The target was the ribonuclease VapC: MNDPVDAGAIVLDTNVVSEPLRPAPNEHVLAHLREASSRTFITTVTLAELFLGANQLDRGRRRQSLLENIAAVRDVYAQRTLTFTAAAAEHYGQSVAALKRAGVAMSVADAFIAAICVTSDAALWTRNSKDFVHYPGLTVMDPWSEG

The starting antibody Fv, numbered sequentially along each chain, was: VH: EVQLVESGGGLIQPGGSLRLSCAASGLIFQFFGMSWVRQAPGKGLEWVSVINYRGRTNYADSVKGRFTISRDNSKNTLYLQMNSLRAEDTAVYYCARDNYLSESWGQGTLVTVSS VL: DIQMTQSPSSLSASVGDRVTITCQASQDIGGDLNWYQQKPGKAPKLLIYDASNLATGVPSRFSGSGSGTDFTFTISSLQPEDIATYYCQQDYVYPWTFGQGTRLEIK

Computed backbone of the complex, before any changes:
Amino acid sequence: MNDPVDAGAIVLDTNVVSEPLRPAPNEHVLAHLREASSRTFITTVTLAELFLGANQLDRGRRRQSLLENIAAVRDVYAQRTLTFTAAAAEHYGQSVAALKRAGVAMSVADAFIAAICVTSDAALWTRNSKDFVHYPGLTVMDPWSEG
Amino acid sequence: EVQLVESGGGLIQPGGSLRLSCAASGLIFQFFGMSWVRQAPGKGLEWVSVINYRGRTNYADSVKGRFTISRDNSKNTLYLQMNSLRAEDTAVYYCARDNYLSESWGQGTLVTVSS
Amino acid sequence: DIQMTQSPSSLSASVGDRVTITCQASQDIGGDLNWYQQKPGKAPKLLIYDASNLATGVPSRFSGSGSGTDFTFTISSLQPEDIATYYCQQDYVYPWTFGQGTRLEIK
Repeated sequence: MNDPVDAGAIVLDTNVVSEPLRPAPNEHVLAHLREASSRTFITTVTLAELFLGANQLDRGRRRQSLLENIAAVRDVYAQRTLTFTAAAAEHYGQSVAALKRAGVAMSVADAFIAAICVTSDAALWTRNSKDFVHYPGLTVMDPWSEG
Repeated sequence: EVQLVESGGGLIQPGGSLRLSCAASGLIFQFFGMSWVRQAPGKGLEWVSVINYRGRTNYADSVKGRFTISRDNSKNTLYLQMNSLRAEDTAVYYCARDNYLSESWGQGTLVTVSS
Repeated sequence: DIQMTQSPSSLSASVGDRVTITCQASQDIGGDLNWYQQKPGKAPKLLIYDASNLATGVPSRFSGSGSGTDFTFTISSLQPEDIATYYCQQDYVYPWTFGQGTRLEIK
């Protein structure tokens, strides 16, 4: 993946990827996504969360439409989707063990995403920066916040 | 906010051709299917055509074979190519986002087919 | 094609009245039924989606109910600004189809 000289890779958490799919997306989030454009990545963990969330909706046109929108995201990001690698797994084990010893709880899905980010040298964009702030080596940004 | 702006309407003779455009902003256009809906003067609403995110299309029987929907994701633009126009195609043409939240309609562009 | 039949085709009611419009589908469409309001010279505005859910910013006096083939749209207390034509629409299967409309007048 080609990065600009002064730009780094950005992984979008599930809530950031979901925002464009809402009927009236937050304008600041859309502006950030537009600026970052080719530097943005998603994870297979995020895709899993998106498809699960949509399939939990009641049957109907709304569920079908959301599943189609998620498929569009998957297809657009076909070359920019990161997976949970062996390196990420090792980093996850080390980091989550340290967090547990420190009494810090973190969901498995969030920790997987964090480990993917760190081992890919990517920052994480999320609405829930507090859920990630303690993960070692992770750079976190909340695109709803103003700079 | 999501904005859809139709253009390209006008007066055309029967048998003529016209291409409508719909400029989209305030959304990530490529994630959504898009539709055209029309309304003849003093009449109800009629769905015309849809194009999904992959480019698959579907048409109302009244326009199949004469109209072609297309999209250019790089320009955030939806198109409707209308060929072999008939008087009954006279209508305001709206573009709309094809999802469960069809709250995003344009203001429409008028097509008048008359000799 | 799925035919959508609205009743009544026109309706006159006083401010404060409860208004009911019905829509019947020619086959089972589950809950895949939307209601739109259209004021003269304006684009249609979505009021109700999936039979019973209010769209964003829509006043709570509007409601919808039903499933299968029979659907009802209600304005609990009619306001002067509710003068419009109302359409039901199924999005169960292409082609999407609309009811013929119900013209609502205040008097």

All structures and outcomes here were predicted by computation, and no binding was measured.

## Trial 1: Two heavy tyrosines

Following heavy Y to H at position 53, Y to Q at 100 and S to L at 102, with light I to V at 29, predicted binding was far worse than for the starting design, the first reference. Heavy H53 kept the hydrogen bond to target D75, but heavy Q100 no longer lay against target R62, suggesting that the ring mattered. The other two positions made no lasting contact.

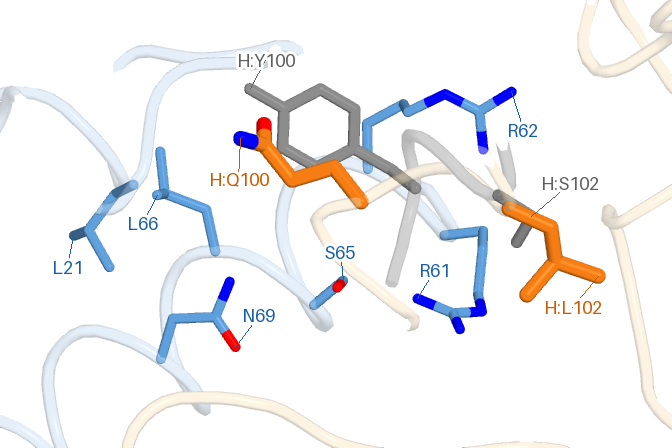
Heavy Y to Q at 100 and S to L at 102, old side chains gray and new orange, with target R62, S65 and L66 in blue. The close-ups each come from a single predicted structure, whose polar contacts are dashed; the text counts only contacts that most of the models share.

## Trial 2: Three aromatic residues

With heavy F to L at position 32, Y to I at 53 and Y to R at 100, predicted recognition was far poorer than in the reference. No reliable binding geometry emerged. The rings had rested on target residues including L21, A72 and R62, and an arginine beside the last may have been repelled.

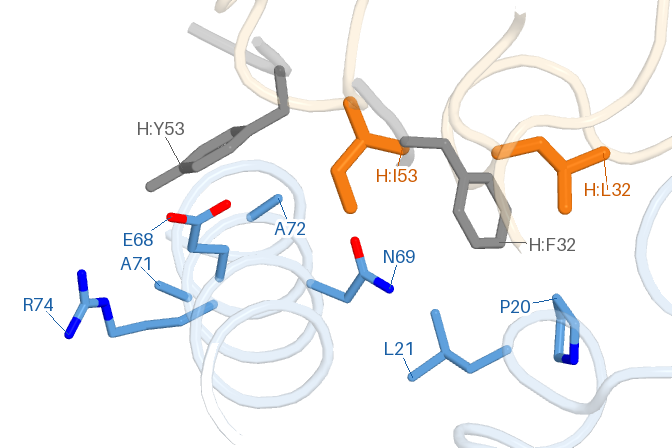
Heavy Y to I at 53 and F to L at 32, with target L21, N69 and A72.

## Trial 3: Relocating rings

Heavy I to W at position 28, F to N at 31 and R to F at 97, with light D to Y at 50, were predicted to weaken binding greatly. Heavy F31 had nestled among target P20, L21, A72, V73 and V76. Asparagine reached only L21 and A72, and was probably too small and polar for this hydrophobic patch. Heavy F97 also lost the hydrogen bond to the target P23 backbone.

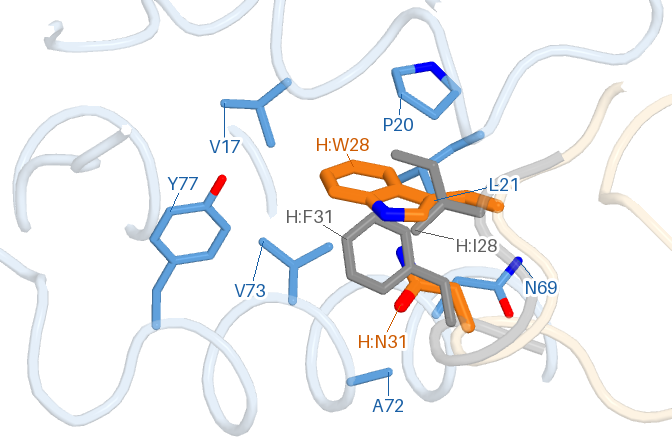
Heavy F to N at 31 and I to W at 28, with target P20, L21, A72 and Y77.

## Trial 4: Smaller side chains

Following heavy R to K at position 54, D to S at 98 and Y to N at 100, with light D to G at 91, the modelled complex was much less stable. Two salt bridges vanished, from heavy 54 to target D75 and from heavy 98 to target R61, which light G91 only grazed. Lost charge pairing plausibly contributed.

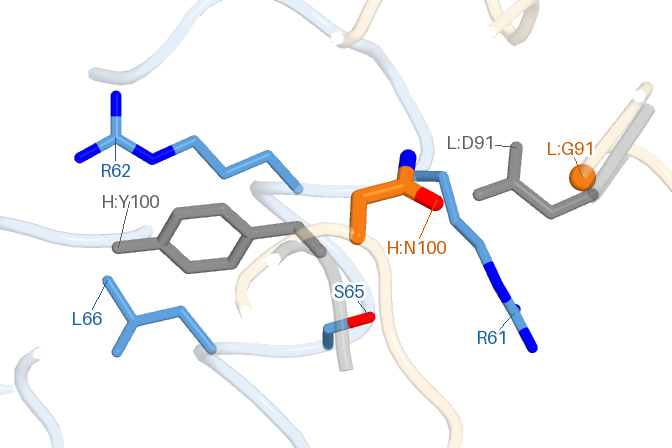
Heavy Y to N at 100 and light D to G at 91, with target R61, R62 and S65.

## Trial 5: Proline in CDR-H3

With heavy I to F at position 28, Y to L at 53 and Y to P at 100, plus light Y to N at 49, the predicted interface was far worse. The antibody could not be placed with confidence. Heavy Y100 and light Y49 had both leaned on target R62, so replacing them may have left it poorly supported.

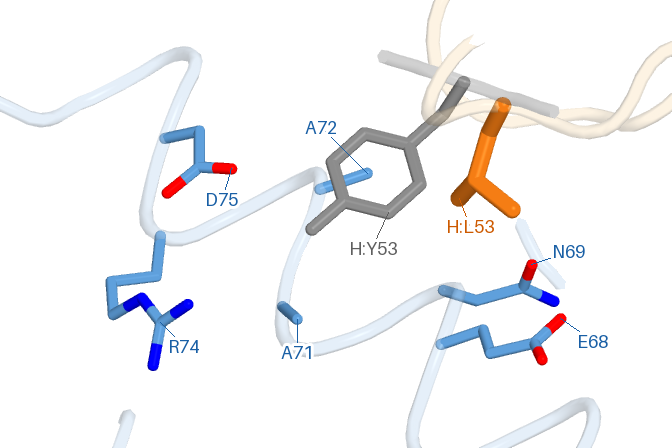
Heavy Y to L at 53, with target A71, A72 and D75.

## Trial 6: Valine in CDR-H1

When heavy F to V at position 31 and R to K at 97 accompanied light D to Y at 50, predicted recognition deteriorated sharply. The new contacts were too uncertain to read, though valine was perhaps too short to span the patch that heavy F31 had covered.

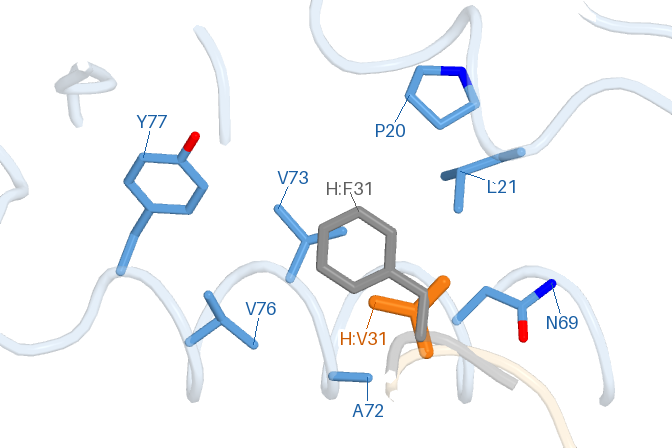
Heavy F to V at 31, with target P20, L21, V73 and V76.

## Trial 7: Exchanging rings

Following heavy F to Y at position 31, Y to H at 53 and N to L at 99, with light Y to F at 49, the target was predicted to be bound better. This variant became the reference.

Heavy Y31 kept the whole hydrophobic patch and added a backbone hydrogen bond to target N69. At heavy 99, where asparagine had hardly touched the target, leucine met target P23 and hydrogen-bonded through its backbone to target R62. Light F49 stayed against that arginine, while heavy H53 lost the bond to target D75. The gains apparently outweighed the losses, but no single mutation could be credited.

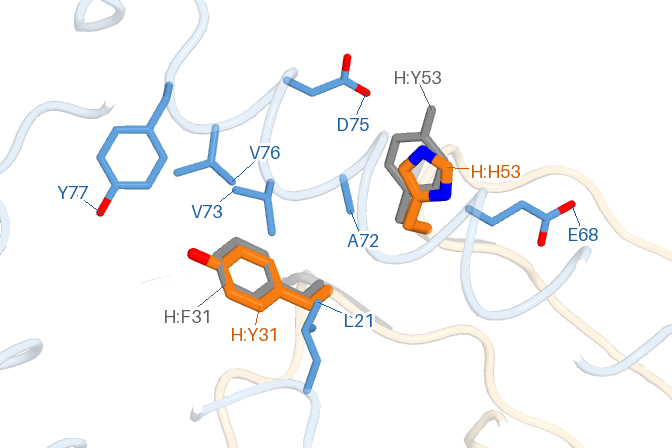
Heavy F to Y at 31 and Y to H at 53, with target L21, E68, A72 and D75.

## Trial 8: Reshaping CDR-H1

With heavy L to T at position 27, Y to I at 31, F to W at 32 and R to K at 54, predicted recognition was far poorer than in the new reference. No dependable structure explained this. Heavy Y31 and F32 had shared target L21, and changing both shapes may have spoiled their fit.

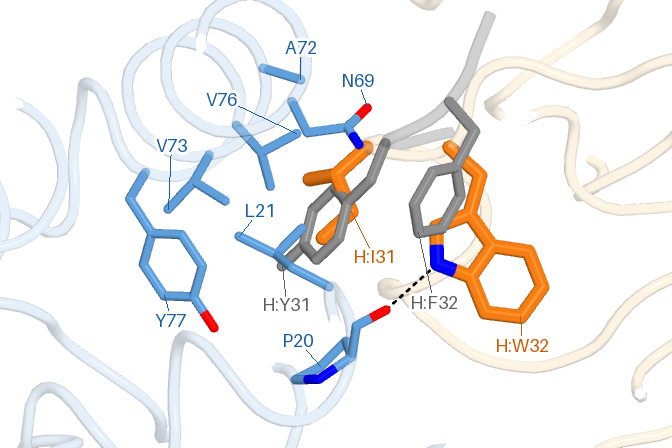
Heavy Y to I at 31 and F to W at 32, with target L21, N69 and V73.

## Trial 9: A ring and two acids

Heavy I to F at position 28, D to E at 98 and E to D at 103 were predicted to strengthen binding, and all three entered the reference.

Heavy F28 kept isoleucine's contacts with target P20 and L30 and extended to L33 and R34. Heavy D98 had formed a salt bridge with target R61 alone, whereas glutamate paired with both R61 and R62, presumably through its extra reach. The shortened heavy D103 gave up target R61 but held R62. The contributions of ring and acids were not separated.

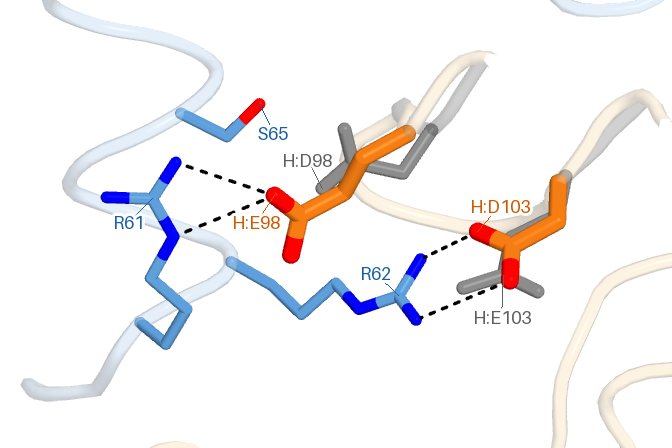
Heavy D to E at 98 and E to D at 103, with target R61, R62 and S65.

## Trial 10: Prolines and tyrosines

Following heavy F to P at position 32, R to Y at 97 and D to P at 103, with light D to Y at 32, the modelled complex was much less stable. Heavy P32 lost target L21, and the salt bridges of heavy 98 and 103 disappeared. Light Y32 settled against target G60 and R61, apparently too little compensation.

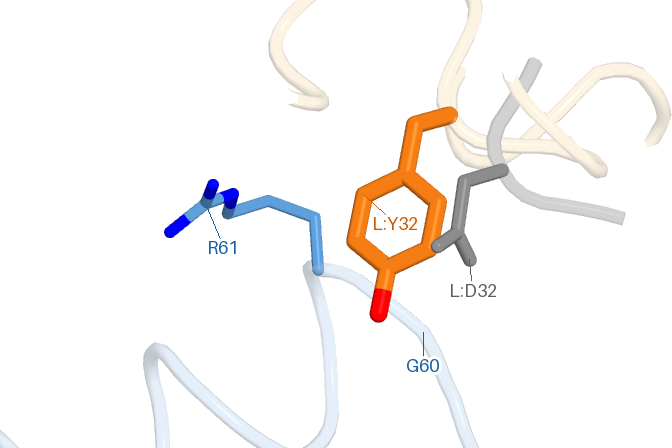
Light D to Y at 32, with target G60 and R61.

## Trial 11: Moving negative charge

With heavy F to E at position 28 and E to N at 98, plus light D to T at 50, the computed interface was far worse. Heavy E28 retained only target P20, and neutral heavy N98 lost both salt bridges. Charge had seemingly left a place that needed it for one that preferred hydrocarbon.

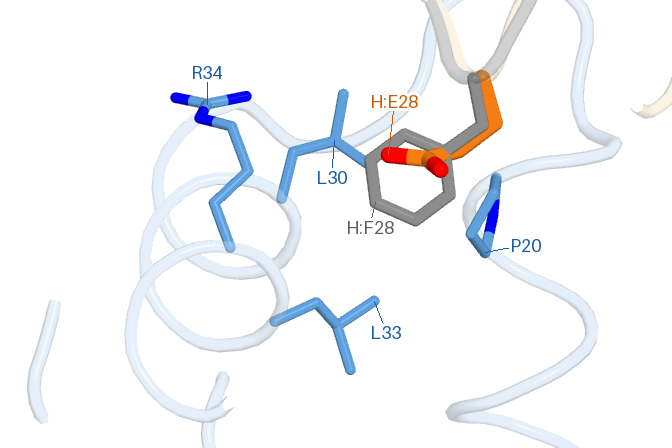
Heavy F to E at 28, with target P20, L30, L33 and R34.

## Trial 12: CDR-H2 and both third loops

When heavy H to N at position 53, R to K at 54 and Y to L at 100 accompanied light W to E at 96, predicted recognition deteriorated greatly. Both CDR-H2 residues released target D75, while heavy K54 remained near the like charge of target R74. Heavy L100 merely brushed target R62. A new salt bridge from light E96 to target R61 evidently did not offset these losses.

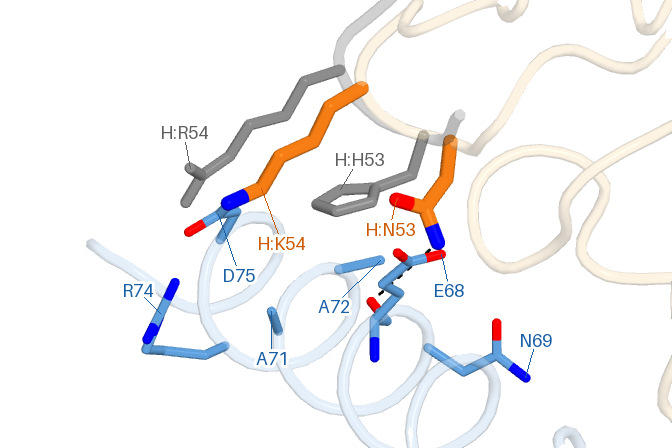
Heavy H to N at 53 and R to K at 54, with target E68, R74 and D75.

## Trial 13: Peripheral glutamates

Following heavy L to E at position 27 and F to L at 28, with light D to E at 32 and F to W at 49, the target was predicted to be bound far less well. With no trustworthy geometry, the cause remained open, though leucine may have covered less of target L30 and L33 than heavy F28 had.

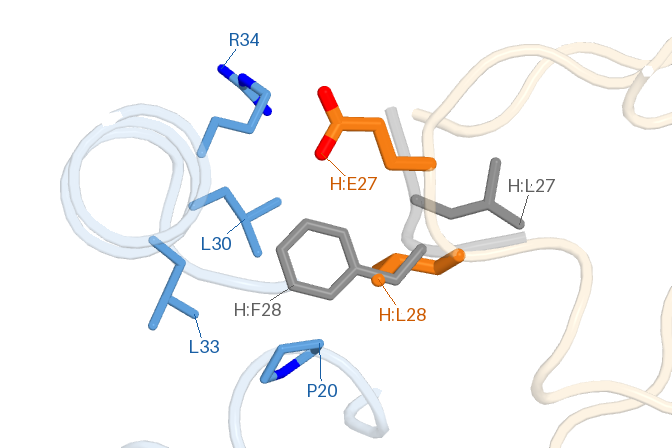
Heavy F to L at 28 and L to E at 27, with target L30, L33 and R34.

## Trial 14: Revisiting heavy 31 and 100

With heavy Y to F at position 31 and Y to D at 100, plus light V to S at 93, predicted recognition was far poorer. Heavy F31 kept its hydrophobic contacts but not the bond to target N69, and light 93 had no steady partner. The likelier cause lay in CDR-H3, where heavy D100 lost the ring's packing against target L57, R62 and R63, and heavy E98 lost its bridge to target R61.

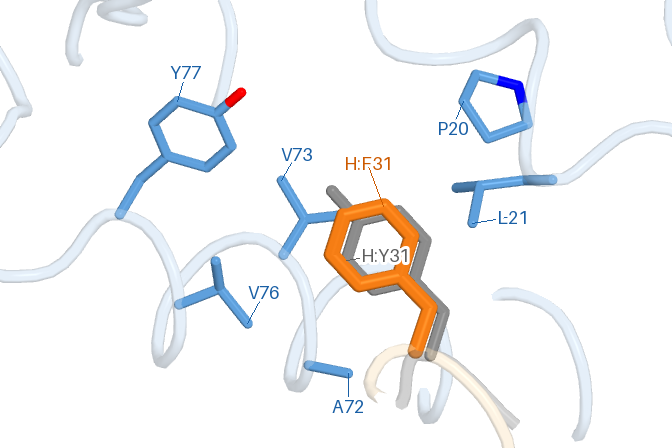
Heavy Y to F at 31, with target P20, L21, A72 and V76.

## Trial 15: Four aromatic substitutions

Heavy M to F at position 34, with light L to F at 33, F to Y at 49 and W to Y at 96, was predicted to weaken binding greatly. Light Y49 still met target R62, and light Y96 traded packing against target R61 for a hydrogen bond. Neither new phenylalanine engaged the target. These contacts explained little, but heavy E98 lost its bridge to target R62, suggesting an indirect shift.

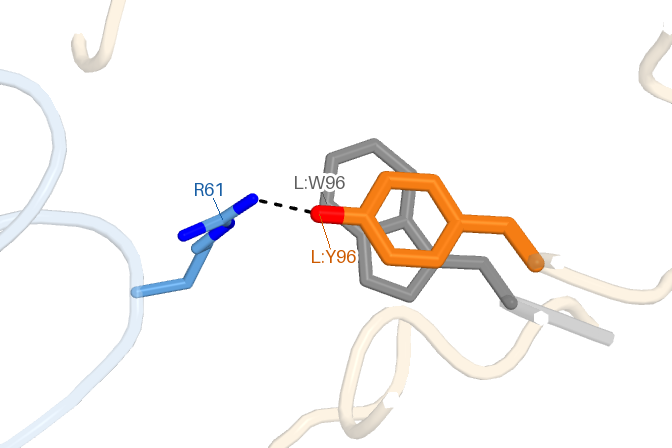
Light W to Y at 96, with target R61.

## What the predictions favored

The best design came from trial 9, included the mutations of trial 7, and was predicted to bind far better than the start: VH: EVQLVESGGGLIQPGGSLRLSCAASGLFFQYFGMSWVRQAPGKGLEWVSVINHRGRTNYADSVKGRFTISRDNSKNTLYLQMNSLRAEDTAVYYCARELYLSDSWGQGTLVTVSS VL: DIQMTQSPSSLSASVGDRVTITCQASQDIGGDLNWYQQKPGKAPKLLIFDASNLATGVPSRFSGSGSGTDFTFTISSLQPEDIATYYCQQDYVYPWTFGQGTRLEIK

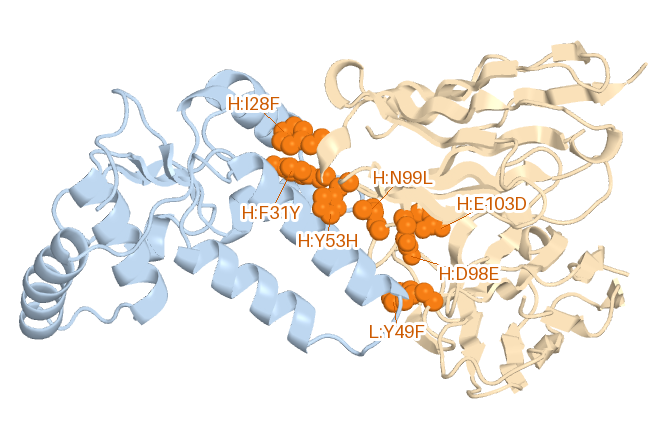
The final complex, target pale blue and antibody pale orange, with side chains that differ from the start as orange spheres.

The predictions favored aromatic residues in CDR-H1 against the target's hydrophobic surface: heavy F28 on target P20, L30 and L33, heavy Y31 across target P20, L21, A72, V73 and V76, and heavy F32 on target L21. Nearby, they favored a hydrogen-bonding ring at heavy 53 and arginine at heavy 54, both facing target D75.

Target R61 and R62 were best served by negative charge and packing together. Heavy E98 and D103 supplied the charge, while heavy Y100 and light F49 and W96 offered flat rings of the kind that suits arginine. Heavy L99 linked target P23 to this site.

The predictions disfavored variants that removed rings from heavy 28, 31, 32 or 100, neutralized heavy 98 or 103, or put lysine at heavy 54. Because mutations always came in groups, these remained tendencies: heavy F28 and H53 each appeared in a much poorer variant as well as in the best design.